Designing a nanobody against a DUF1653 domain-containing protein

Our target is a DUF1653 domain-containing protein from Selenomonas: MSEAEELKVEVNVSSDNLNSTLLAIRTVHPYEEPVINVIPLCAPREEALMEEMKENQEQRRLLGAKYRRAIPQSGEVWYHFKNNDYKIVACPVIHTESQEIYCVYQALYGSYGIYCRPLDMFMSEVDHEKYPQAGQKYRFEKK

Our starting nanobody, numbered sequentially along its chain, is: DVQLVESGGGLVQPGGSLRLSCAASESLYNFRIMAWYRQGPGEQRELVAVIIVGGFTDYADSVKGRFTISRDNAKNMVYLLMSNLRPEDTAVYYCNRYGRKPWGQGTQVTVSS

Predicted starting complex, target first:
Amino acid sequence: MSEAEELKVEVNVSSDNLNSTLLAIRTVHPYEEPVINVIPLCAPREEALMEEMKENQEQRRLLGAKYRRAIPQSGEVWYHFKNNDYKIVACPVIHTESQEIYCVYQALYGSYGIYCRPLDMFMSEVDHEKYPQAGQKYRFEKK
Amino acid sequence: DVQLVESGGGLVQPGGSLRLSCAASESLYNFRIMAWYRQGPGEQRELVAVIIVGGFTDYADSVKGRFTISRDNAKNMVYLLMSNLRPEDTAVYYCNRYGRKPWGQGTQVTVSS
């Protein structure tokens, strides 16, 4: 008989155990090239992901309320009062040691450098005593 | 699931102070928002104070200037320092990860002359 009956075996494996599970399957499989389908399951993590998304949204809302305007979001372009544009890479970003909140952004000029700044400073108003000619209220404004 | 256990409630005279404690069963470092809620007799649970990773805090208008929320990540503790207490502050107080189930038992605070 040149054909063989095959069994479909399905198991749930955490992502941390995926590689070791695949190795174990290949080690004991009777054929040299087994058919293995890896299907990511979303159901056990879907509720947790929805809760994390809600918590992220609320964190952003609370921070926005503190600064009386929305905080930067990844992908947005913001305009500095000295006439330079920056693309937001990530915000809020937590410094693990100080637990201070940062905004990470990329200059859209020069070498296109990536910088970070404490969110308090990023969201701050222009010092009009130092820069009386500045027309904009905030040091950075969303374009 | 994280277990949050409230303590420190009691009977206090108007104008008095209490410090509520919230012990977490695992590291608070991963919790972006921790909060205190309260529920008075026959009332719905209301948000009292919130603390965000990074140290930002906010308060219900009725308690601003009198209550202070804080967290100690090394001890896995969240605190609510309540000062100048009023009879309307009487409630069961709950520590929670910003509305996530399950809720703890809470700790009763009674402000009465």

Every structure and every verdict here is computed, and none is measured.

We begin with R32L+F56Y, and modeling suggests that the binder retains its affinity. In CDR1, leucine keeps the arginine's backbone hydrogen bond to target E55 and its contacts with E55 and Q59, and adds N56. In CDR2, tyrosine keeps target K66 but leaves L63 and I101. The starting sequence remains our working design.

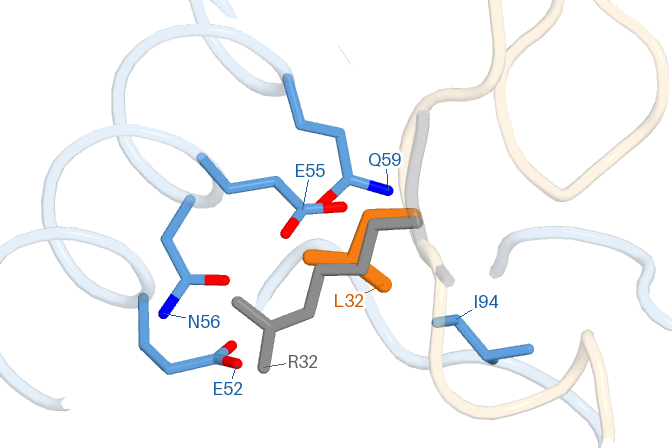
R32L is shown with the old side chain in gray, the new one in orange and target residues, including E55, N56 and Q59, in blue. Only one of the repeated predictions is pictured each time, with dashes for its possible hydrogen bonds; the description keeps to bonds found in a majority of the models.

Next comes R97Y+R100H, which we annotate as probably a worse binder. Both CDR3 arginines form salt bridges with E52 and E55 on an acidic target helix. The mutant cannot be placed reliably, plausibly because neither replacement supplies a full positive charge. We keep the arginines.

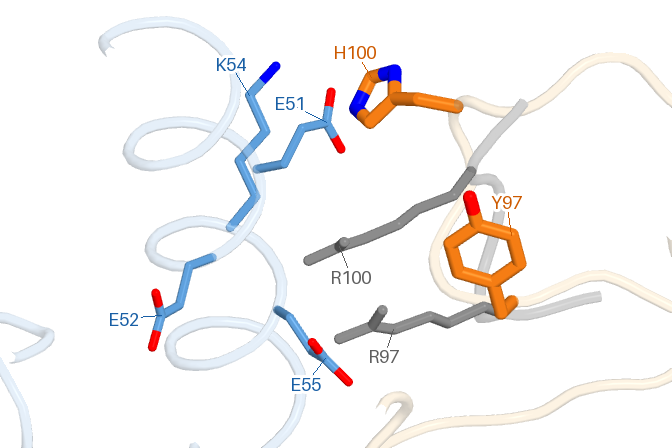
R100H and R97Y are shown with target E51, E52, K54 and E55.

Our model estimates that D58E boosts binding. The CDR2 aspartate has no lasting contact with the target, whereas glutamate forms a salt bridge with target R61 and rests against L62. Its extra reach seems to outweigh sitting near a like charge, the target's own E58. This becomes the working design.

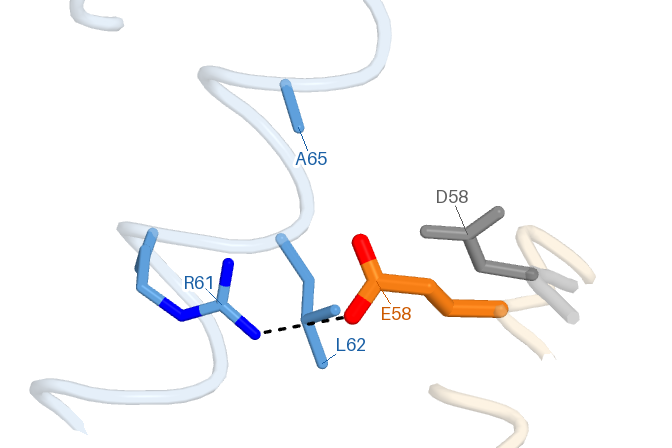
D58E is shown with target R61, L62 and A65.

With F56Y+Y98F, modeling suggests that the binder gains affinity. Either ring at binder position 56 lies against target L62, A65 and K66. In CDR3, F98 still touches target E58 but gives up the tyrosine's hydrogen bond to it. These contacts do not explain the gain, and we carry both mutations forward without crediting either.

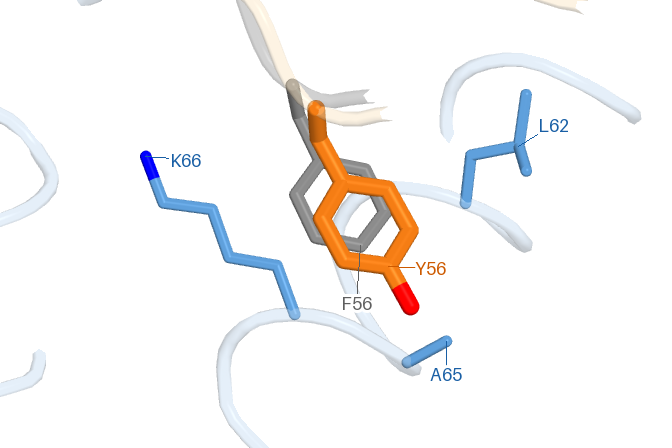
F56Y is shown with target L62, A65 and K66.

We mark F31H+I33T+R97Y+F98Y as probably a much worse binder. Beforehand, binder F31 only grazes target E55, I33 spans E55, E58 and Q59, R97 pairs with E52 and E55, and F98 meets E58. Afterward there is no trustworthy pose. Losing the isoleucine's packing or the arginine's charge could matter, but we cannot separate the causes, and we discard the mutant.

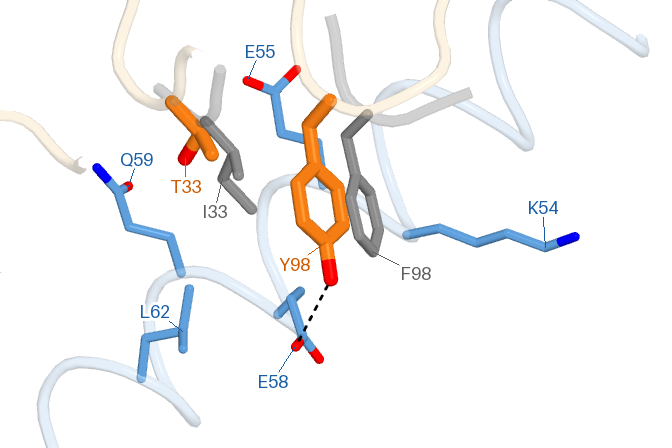
I33T and F98Y are shown with target K54, E55, E58, Q59 and L62.

For I33H, the model estimates sharply diminished binding. Histidine still hydrogen-bonds to target E55 and touches Q59, but loses the isoleucine's contact with target E58. Binder R32 trades its backbone hydrogen bond to E55 for a salt bridge, and framework N73 lets go of target Q99. A polar ring apparently seats poorly against this helix, so isoleucine stays.

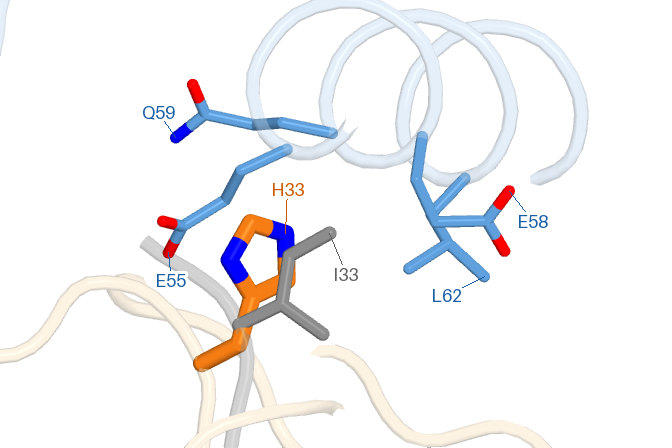
I33H is shown with target E55, E58, Q59 and L62.

Modeling suggests that Y29F+V50Y costs a great deal of affinity. In CDR1, F29 adds target I94 and T96 to the tyrosine's contact with Q99. In CDR2, Y50 touches target L62 just as valine does, but binder E58 loses its salt bridge with R61. The larger ring may crowd that glutamate. We keep neither mutation.

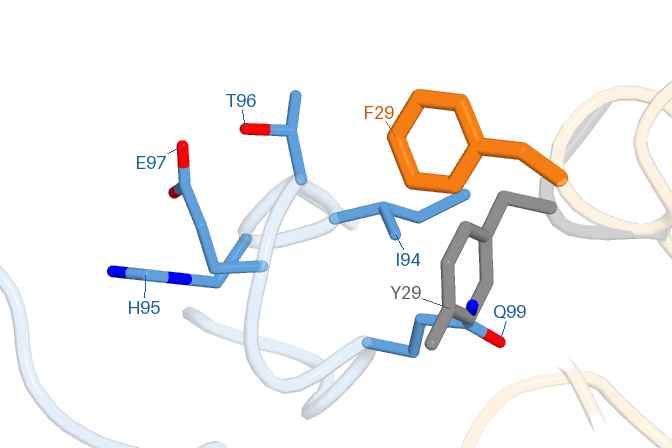
Y29F is shown with target I94, T96 and Q99.

We label Y29A as probably a neutral change. Alanine still touches target Q99, so the aromatic ring appears to contribute little here. The working design stays as it is.

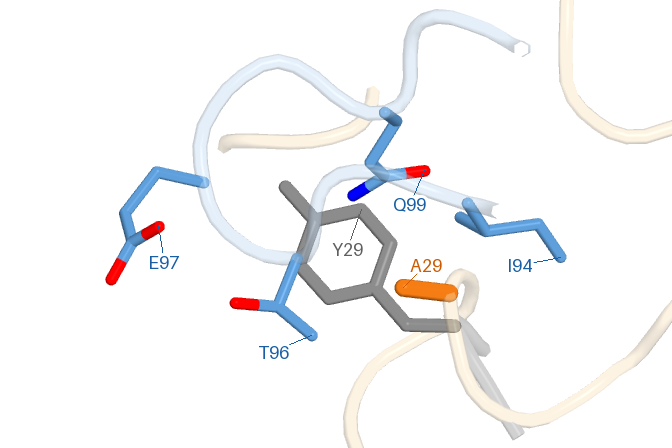
Y29A is shown with target I94, T96 and Q99.

Our model estimates that the binder mutation E58F diminishes binding. Phenylalanine keeps target L62 but cannot form the salt bridge with R61. Binder V50 and I52 lose L62, and R32 loses its bridge to target E52. Although binder Y56 gains target L63, I101 and a hydrogen bond to D120, that seems not to compensate. We keep glutamate.

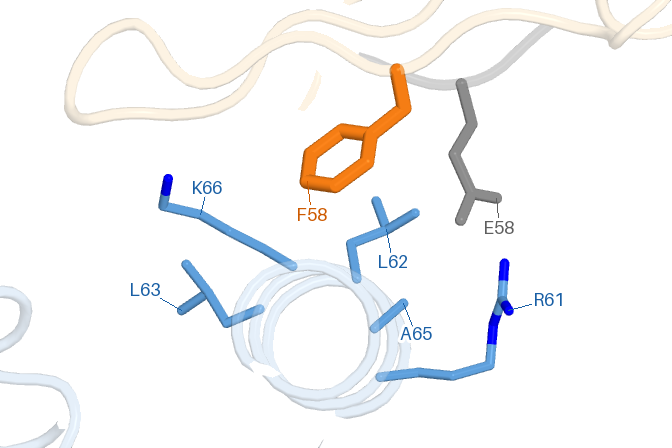
E58F is shown with target R61, L62, L63, A65 and K66.

With R32F+F98Y, modeling suggests that affinity holds steady. Binder R32 engages target E52, E55, N56 and Q59, whereas phenylalanine keeps Q59 and turns toward hydrophobic L63, I94 and I101. Binder I33 gives up target E55 and gains L62, R97 loses its bridge to E52, and either ring at 98 meets target E58. It looks like an even exchange of polar contacts for nonpolar ones, and we do not adopt it.

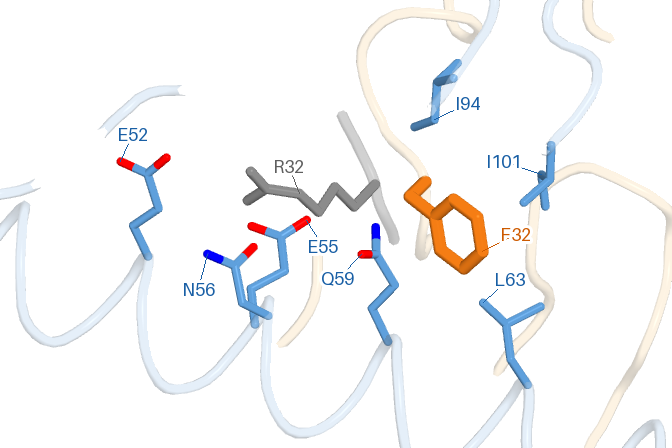
R32F is shown with target E52, E55, N56, Q59, L63, I94 and I101.

We annotate Y29F on its own as probably neutral. The ring again adds target I94 and T96 to Q99, with no predicted benefit, so the working design is unchanged. Notice what this tells us about Y29F+V50Y: the likely source of that loss is V50Y.

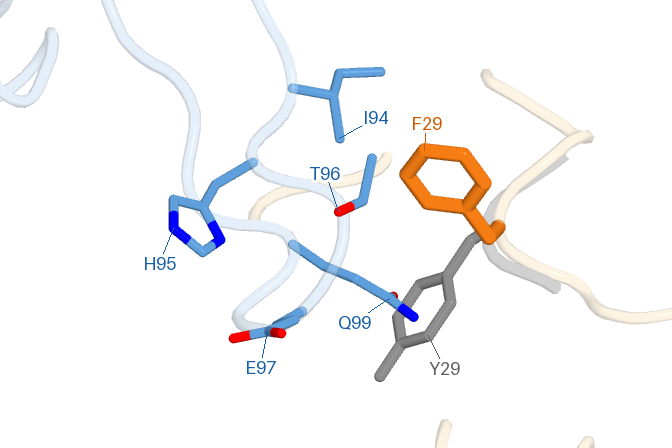
Y29F is shown with target I94, T96 and Q99.

Our model estimates that Y29A+R32F+V53L boosts binding. A29 keeps target Q99, and F32 again leaves the acidic residues for L63, I94 and I101, while binder I33 shifts from target E55 toward L62. In CDR2, L53 touches target I94 and Q99, as valine does. The larger leucine may complement F32 on this hydrophobic patch, but no mutant isolates it. All three mutations enter the working design.

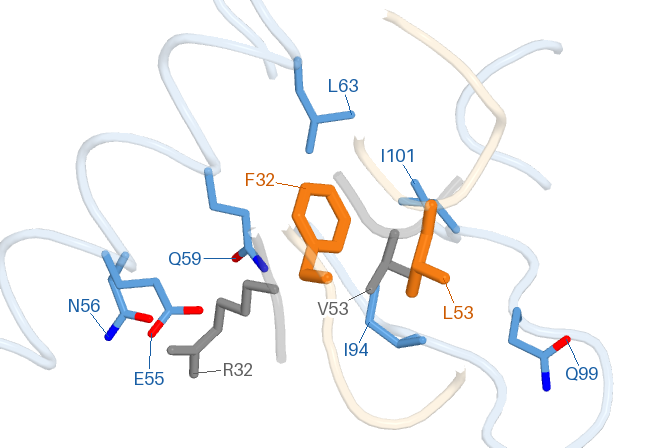
R32F and V53L are shown with target Q59, L63, I94, Q99 and I101.

Modeling suggests that F32S+I52F+L53M+R100Y loses much of the affinity. In the working design, binder F32, I52 and L53 together cover target L62, L63, I94 and I101, and R100 pairs with E55. The mutant has no dependable placement. Reshaping the hydrophobic contact while removing a charge may be too much at once, and we set it aside.

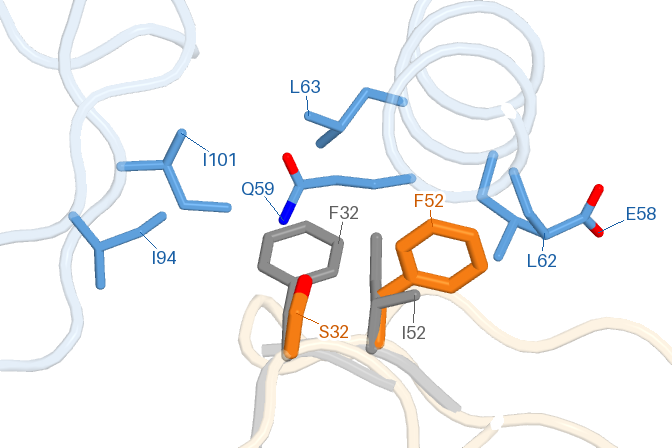
F32S and I52F are shown near target Q59, L62, L63, I94 and I101, with the mutant laid onto the earlier design's pose.

We mark F32L+G54L+E58P+F98I as probably a far worse binder. Beforehand, binder F32 sits on the hydrophobic patch, G54 brushes target K66, E58 pairs with R61, and F98 lies against target E55 and E58. The model cannot settle on a pose afterward. Proline removes the charge that pairs with R61, and replacing glycine may strain CDR2, though neither explanation is tested alone. None of these is kept.

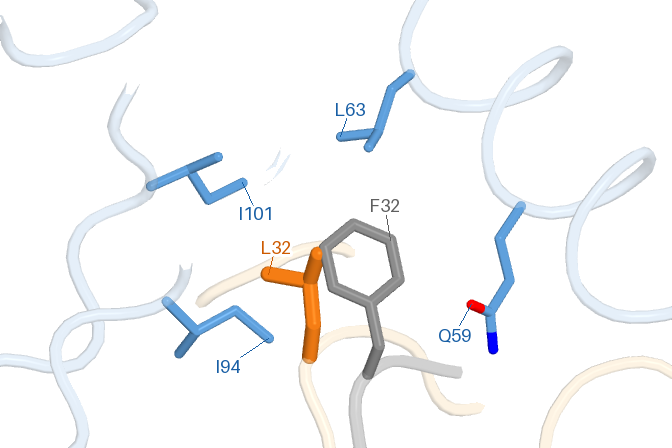
F32L is shown with target Q59, L63, I94 and I101.

For F31Y+F32L+F98Y+G99L, our model estimates stronger binding. L32 keeps target Q59 and I101 and exchanges L63 and I94 for P92. Y98 adds target K54 to E55 and E58. Position 31 has no stable contact before or after, and L99 only skims target E51. Elsewhere, binder L53 gains target I101, N73 leans on Q99, and R100 forms a salt bridge with E51. The benefit may come from this wider adjustment, and the whole set joins the working design.

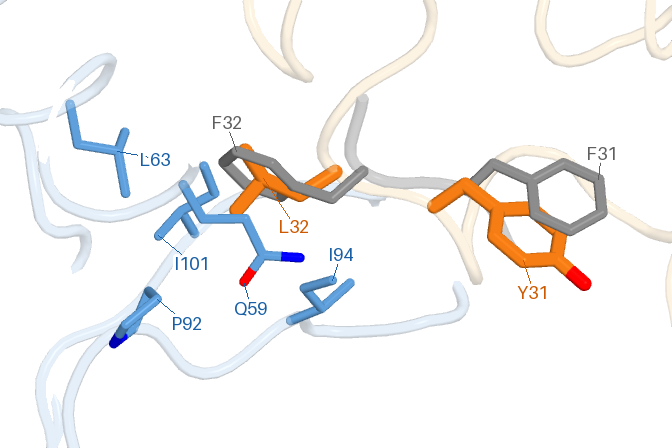
F32L and F31Y are shown with target Q59, L63, P92, I94 and I101.

With I33R, modeling suggests that the binder loses affinity. Arginine keeps target E58 and L62, but drops Q59 and forms no salt bridge despite the acids nearby. Binder R100 swaps target E51 for E52, and K101 loses its bridge to E47. As with histidine, a compact hydrophobic side chain seems the better fit, so isoleucine stays.

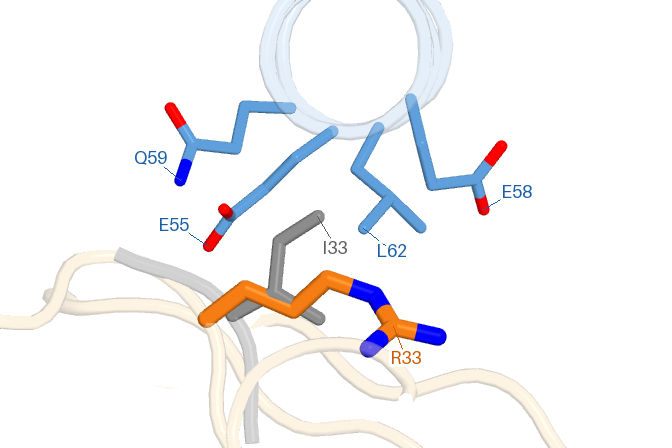
I33R is shown with target E55, E58, Q59 and L62.

Our best design therefore carries Y29A+F31Y+R32L+V53L+F56Y+D58E+G99L, with position 98 back at tyrosine. It has a confidently modeled interface and is predicted to bind far better than the start.

Its sequence is: DVQLVESGGGLVQPGGSLRLSCAASESLANYLIMAWYRQGPGEQRELVAVIILGGYTEYADSVKGRFTISRDNAKNMVYLLMSNLRPEDTAVYYCNRYLRKPWGQGTQVTVSS

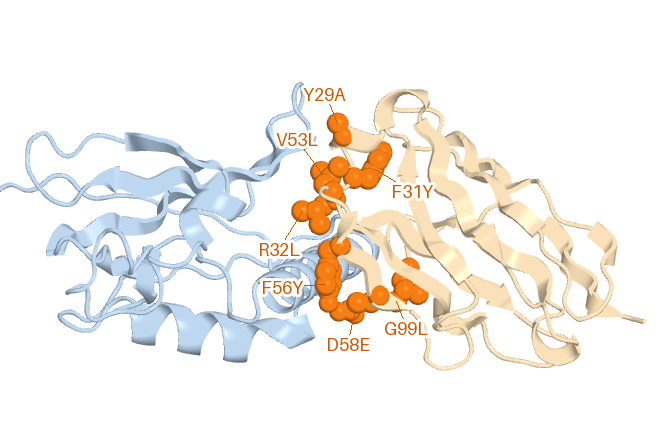
The final complex is shown with the target in pale blue, the binder in pale orange and the side chains that differ from the start as orange spheres.

So what does this target want? The predictions favor positive charge in CDR3, where binder R97, R100 and K101 meet target E47, E51 and E55. Every mutant that replaces R97 or R100 fares worse, although always alongside other mutations. They also favor glutamate at binder position 58, long enough to reach target R61, over aspartate or phenylalanine.

Between these charges, the predictions favor hydrophobic side chains. Binder I33, V50 and I52 gather around target L62, while L32 and L53 cover P92, I94 and I101. Aromatic rings at binder positions 56 and 98 lie along the target helix, at A65 and K66 and at K54, E55 and E58 respectively, and framework N73 hydrogen-bonds to target Q99. Position 29 is forgiving, and position 32 accommodates arginine, leucine or phenylalanine in suitable company.

What the predictions tell us to avoid is histidine or arginine at binder position 33, probably a bulky ring at 50, and changes that strip the charge from position 58 or the CDR3 arginines.